Client: What surface does this nanobody cover on its target, a CoA-binding domain-containing protein from Negativicutes?

The target: MSNIDTMINLKTWAVVGATDNKEKFGYKIFKVLLDSGIDVYPINTGVTEILGRKCYPSLKDLPIKPEAVDIVVPPKVGEKIMHECAQIGIKNVWLQPGADAPQVIHVAEELGLNVVHHACVMVEMKKKEA

The starting nanobody: QVQLQESGGGLVQPGGSLRLSCAASGSTSSINSMGWYRQAPGKQREQVATITRAGVTDYADSVKGRFTISRDNAKNTVYLQMNSLKPEDTAVYYCNAYSTDPRRRIEQSWGQGTQVTVSS

Consultant: It covers a helical face bearing target residues H83, A86, Q87 and I88, along with G89, L111 and the stretch from K60 through K65, which is mostly loop. Numbering runs sequentially along each chain, with no antibody scheme. All structures and binding effects here are computed, not measured.

Client: Explain what the first trial, N32R with R105T, does to binding.

Consultant: It is predicted to impair binding severely. The binder's N32, in CDR1, hydrogen-bonds to the backbone of target I88 and rests against I88 and G89, while R105, in CDR3, only grazes target P63 and I64. The variant has no reliable bound arrangement, and this trial cannot separate the two mutations. The starting design remains the parent, the best so far.

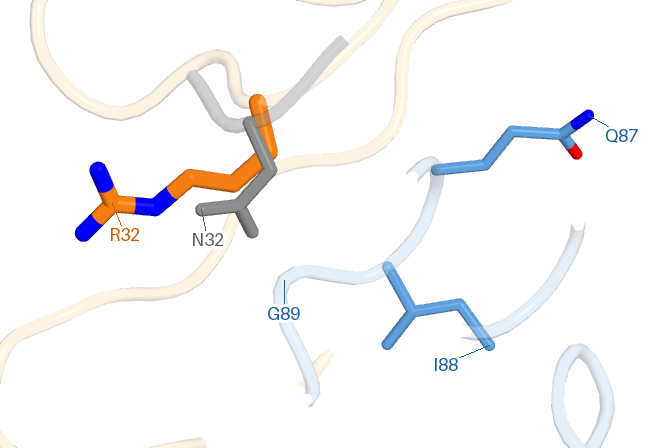
N32R beside target Q87, I88 and G89, with the old side chain gray, the new one orange and target residues blue. Each close-up shows one of several predicted models, with close polar atoms joined by dashes; the text counts only contacts that most of the models share.

Client: Is binding diminished in the N32K variant?

Consultant: Yes, greatly diminished in the prediction, again with no dependable placement. Changing position 32 alone is enough to do harm. A long, positive side chain probably cannot fit where the short asparagine meets the backbone of target I88.

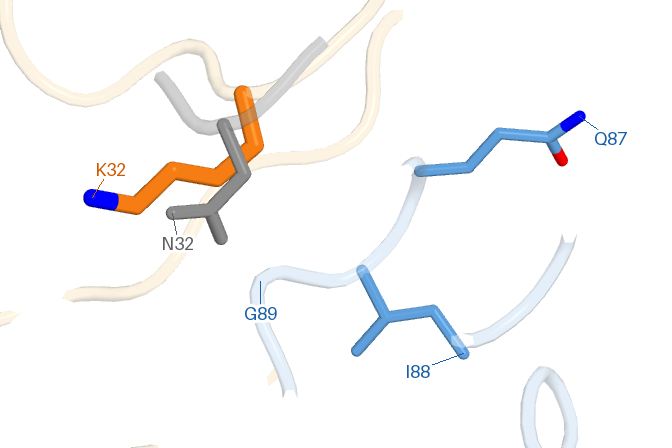
N32K beside target Q87, I88 and G89.

Client: What does Y98N, in CDR3, do to affinity?

Consultant: Nothing meaningful; predicted affinity holds steady, and the parent stays. Tyrosine lies against target K60 and I88, whereas asparagine touches only I88. Elsewhere, the binder's framework Y37 gains a hydrogen bond to K60, and its R104 loses one to target T12. The gains and losses may cancel.

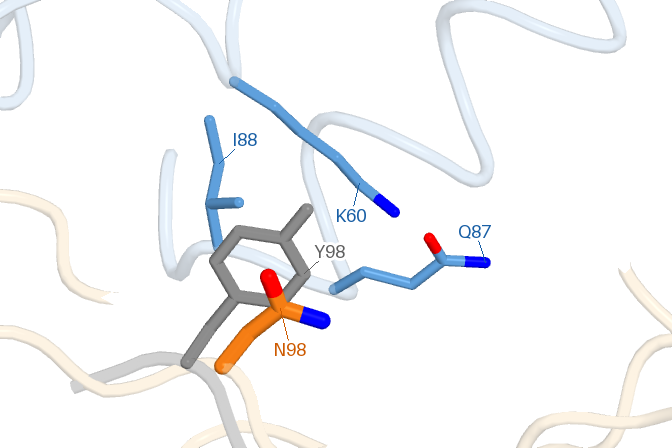
Y98N with target K60, Q87 and I88.

Client: Is binding impaired by T50P, in CDR2?

Consultant: Not at all; it is predicted to be enhanced, so T50P joins the parent. Threonine both touches and hydrogen-bonds to target Q87. Proline, lacking a hydroxyl, keeps only the packing, while the binder's Y37 gains a hydrogen bond to target K60. A nonpolar surface may suit this spot better than a hydroxyl does.

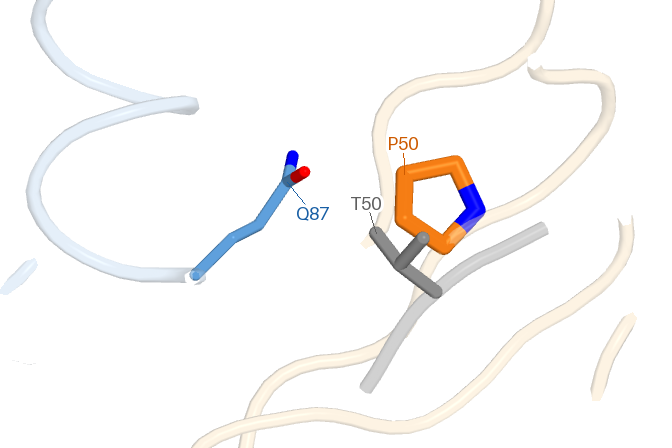
T50P next to target Q87.

Client: Explain what R104Y does to binding.

Consultant: It sharply impairs predicted binding. In the parent, R104 in CDR3 pairs backbone to backbone with target K65. Tyrosine could in principle do the same, yet the variant finds no convincing fit. Perhaps a rigid, bulky ring keeps the two loops from lining up.

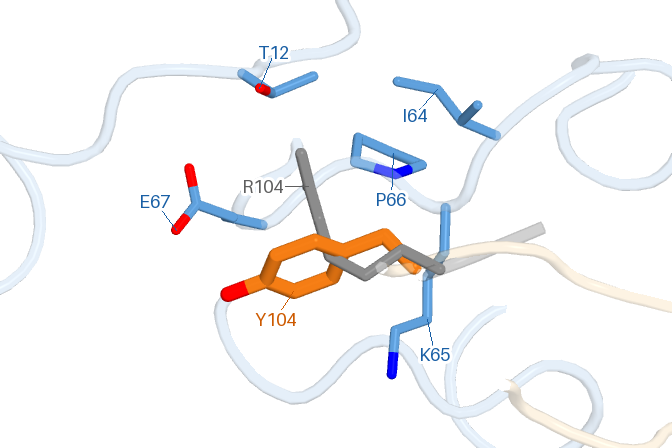
R104Y laid onto the parent's pose, with target T12, I64, K65, P66 and E67.

Client: Is binding diminished in the Y98W variant?

Consultant: Yes, modelled binding is diminished. Tryptophan meets target K60 and I88 just as tyrosine does, and the binder's I106 even gains a backbone hydrogen bond with target P63. The contacts don't explain the decline.

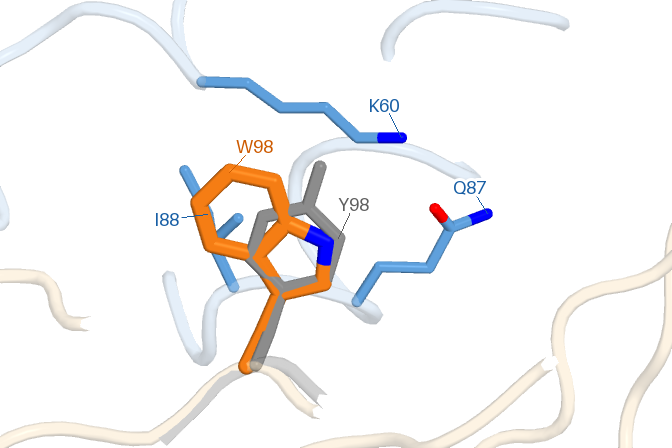
Y98W with target K60, Q87 and I88.

Client: What does T100V, in CDR3, do to affinity?

Consultant: Expected affinity stays about level, so the parent keeps threonine. Valine has a similar shape and still leans on target K65, but cannot make threonine's hydrogen bond to the I88 backbone. The binder's N32 shifts its bonding from that backbone to those of target A86 and Q87, and leaves G89. Binder T52 leaves A86, while I106 gains a backbone bond with target P63. The interface seems to rearrange without net benefit.

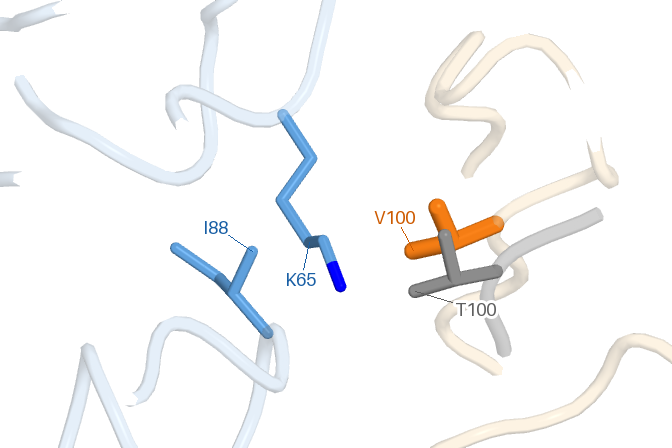
T100V with target K65 and I88.

Client: Is binding impaired by P50F?

Consultant: No, it is predicted to be preserved, and with no clear gain proline stays. Phenylalanine keeps the contact with target Q87 and also reaches A86. The binder's Y37 and D58 gain hydrogen bonds to target Q87 and H83 respectively, and its Y98 now touches Q87, but its T100 loses the bond to the I88 backbone. Proline's special backbone geometry is apparently not required.

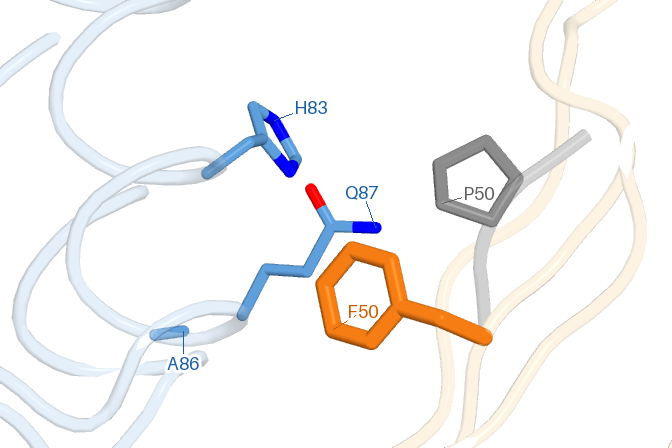
P50F with target H83, A86 and Q87.

Client: Explain what I106L, in CDR3, does to binding.

Consultant: It enhances computed binding and is carried forward with T50P. Isoleucine sits against target L62, I64 and K65. Leucine sits against K60, L62, I64 and I88, and pairs its backbone with P63. The binder's T52 also reaches target Q87 and its Q108 hydrogen-bonds to the K60 backbone, though its T100 loses the bond to I88. Moving the branch one carbon outward plausibly fits this largely hydrophobic patch better.

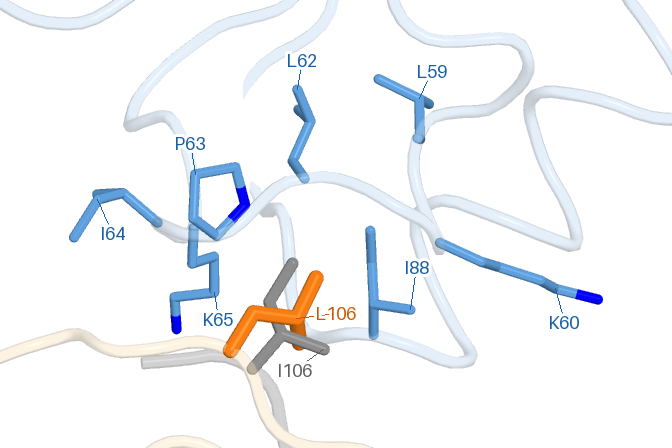
I106L among target L59, K60, L62, P63, I64, K65 and I88.

Client: Is binding diminished in the L106Y variant?

Consultant: Yes, predicted binding falls steeply. Leucine nestles among target K60, L62, I64 and I88, but with tyrosine no trustworthy complex emerges. The ring is probably too large for the space, or its hydroxyl too polar.

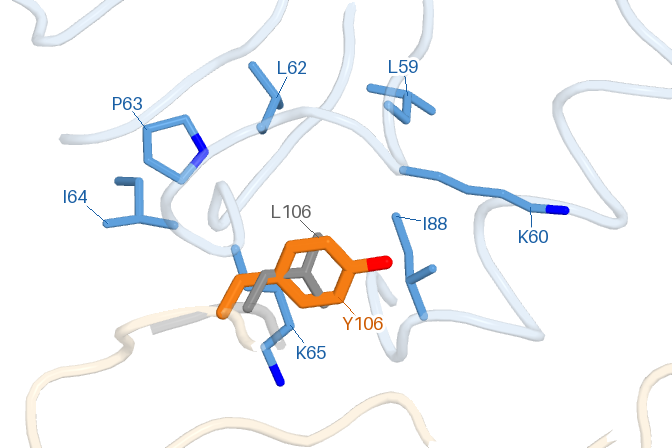
L106Y among target L59, K60, L62, P63, I64, K65 and I88.

Client: What do R104Q and Q108T, both in CDR3, do to affinity?

Consultant: Together they raise predicted affinity, and both enter the parent. Glutamine keeps arginine's backbone pairing with target K65. Threonine at 108 gives up the hydrogen bond to target K60's backbone and merely brushes that residue. Removing a positive charge near the target's lysines may help, but the contacts show no evident gain, and neither mutation can be credited alone.

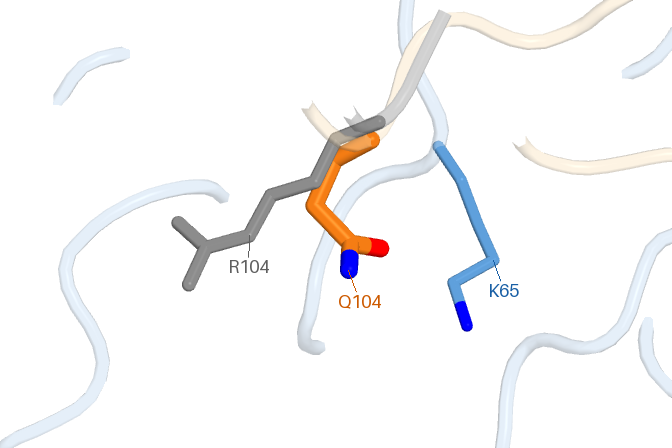
R104Q next to target K65.

Client: Is binding impaired by P50T?

Consultant: Yes, it is predicted to be impaired, so proline stays. Threonine still touches target Q87 and regains its hydrogen bond there, but the binder's framework Q47 loses its own bond to Q87. The two may compete for one partner, so adding a hydrogen bond need not bring a net gain.

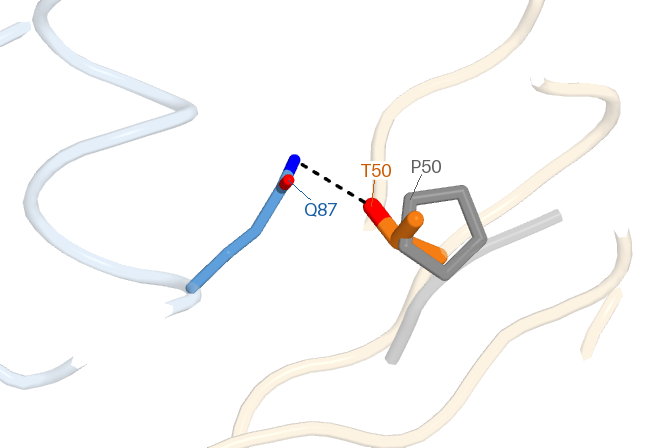
P50T next to target Q87.

Client: Explain what Y98R does to binding.

Consultant: It greatly impairs modelled binding. Arginine still touches target K60 but loses tyrosine's contact with I88, and the binder's L106 comes off K60. It also brings a positive charge close to that lysine, making repulsion a likely contributor.

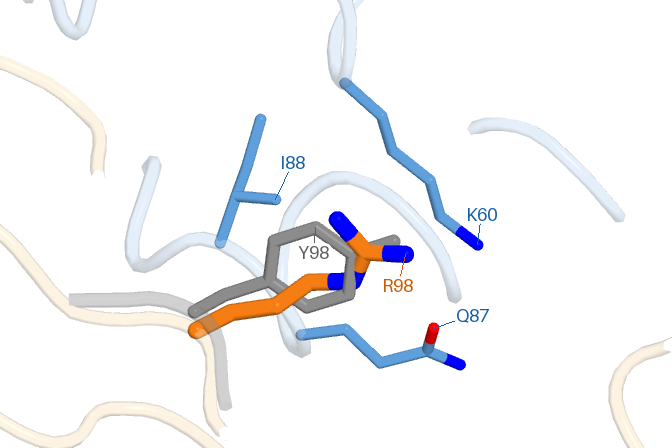
Y98R with target K60, Q87 and I88.

Client: Is binding diminished in the Y98G variant?

Consultant: Yes, drastically in the prediction, which yields no credible bound arrangement. Glycine has no side chain to lay against target K60 or I88, and may loosen CDR3. Since asparagine is tolerated in an earlier parent, losing the ring is unlikely to be the whole cause.

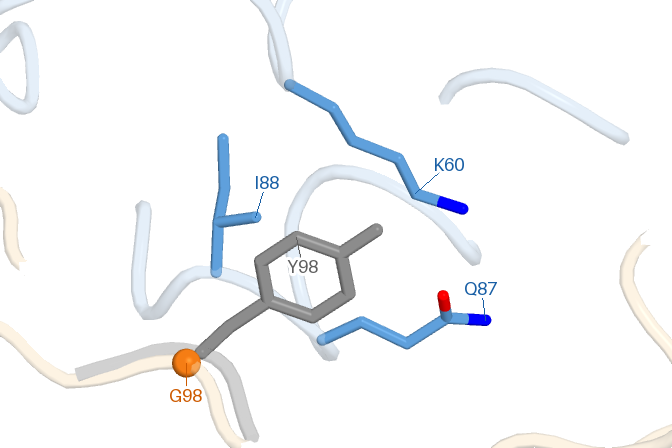
Y98G laid onto the parent's pose, with target K60, Q87 and I88.

Client: What does T100N do to affinity?

Consultant: It lowers expected affinity. Both side chains lean on target K65, so the contacts offer no explanation. Given that valine is tolerated, the position may prefer a compact side chain that branches next to the backbone.

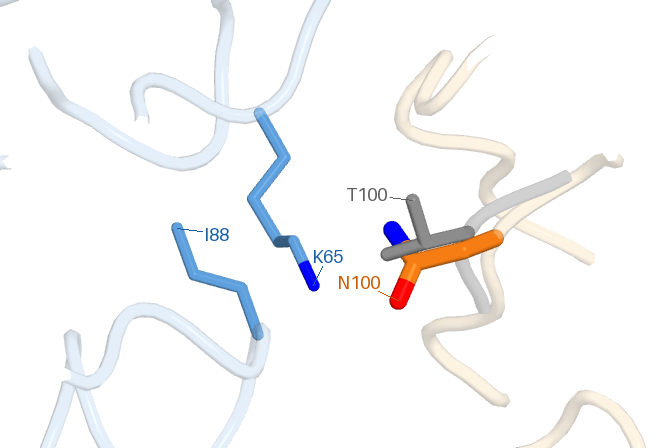
T100N with target K65 and I88.

Client: Which design comes out best overall?

Consultant: The one carrying T50P, R104Q, I106L and Q108T. It is predicted to bind far better than the start, and its interface is modelled with confidence.

Its sequence: QVQLQESGGGLVQPGGSLRLSCAASGSTSSINSMGWYRQAPGKQREQVAPITRAGVTDYADSVKGRFTISRDNAKNTVYLQMNSLKPEDTAVYYCNAYSTDPRQRLETSWGQGTQVTVSS

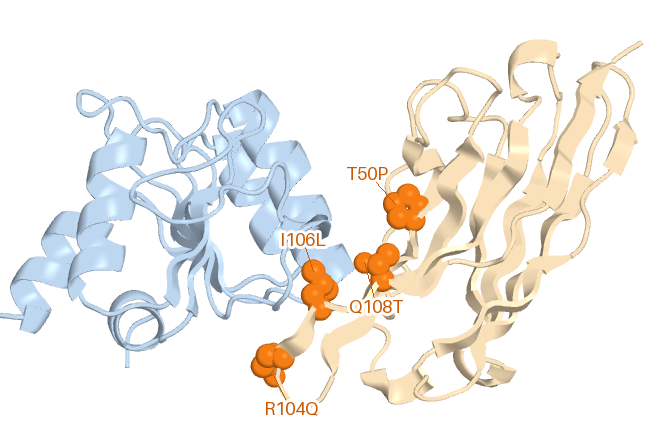
The whole final complex, target pale blue and binder pale orange, with side chains that differ from the start as orange spheres.

Client: So what does this target want from a binder?

Consultant: Along the target's loop, the predictions favor a CDR3 that pairs its backbone with P63 and K65 through binder positions 106 and 104. Leucine fits best of those tried at 106, and glutamine serves at 104, at least alongside T108. Position 98 favors a neutral side chain reaching target I88, tyrosine or asparagine, and position 100 favors threonine or valine.

On the helical face, they favor keeping the binder's N32 against the I88 backbone, with nonpolar proline or phenylalanine at 50. Binder S33, Q47 and T52 also surround target Q87, while Y37, V56 and D58 meet target K60, L111 and H83 respectively, though no trial varies these supporting positions.

They disfavor long, positive side chains at 32 and 98, tyrosine at 104 or 106, glycine or tryptophan at 98, threonine at 50 and asparagine at 100.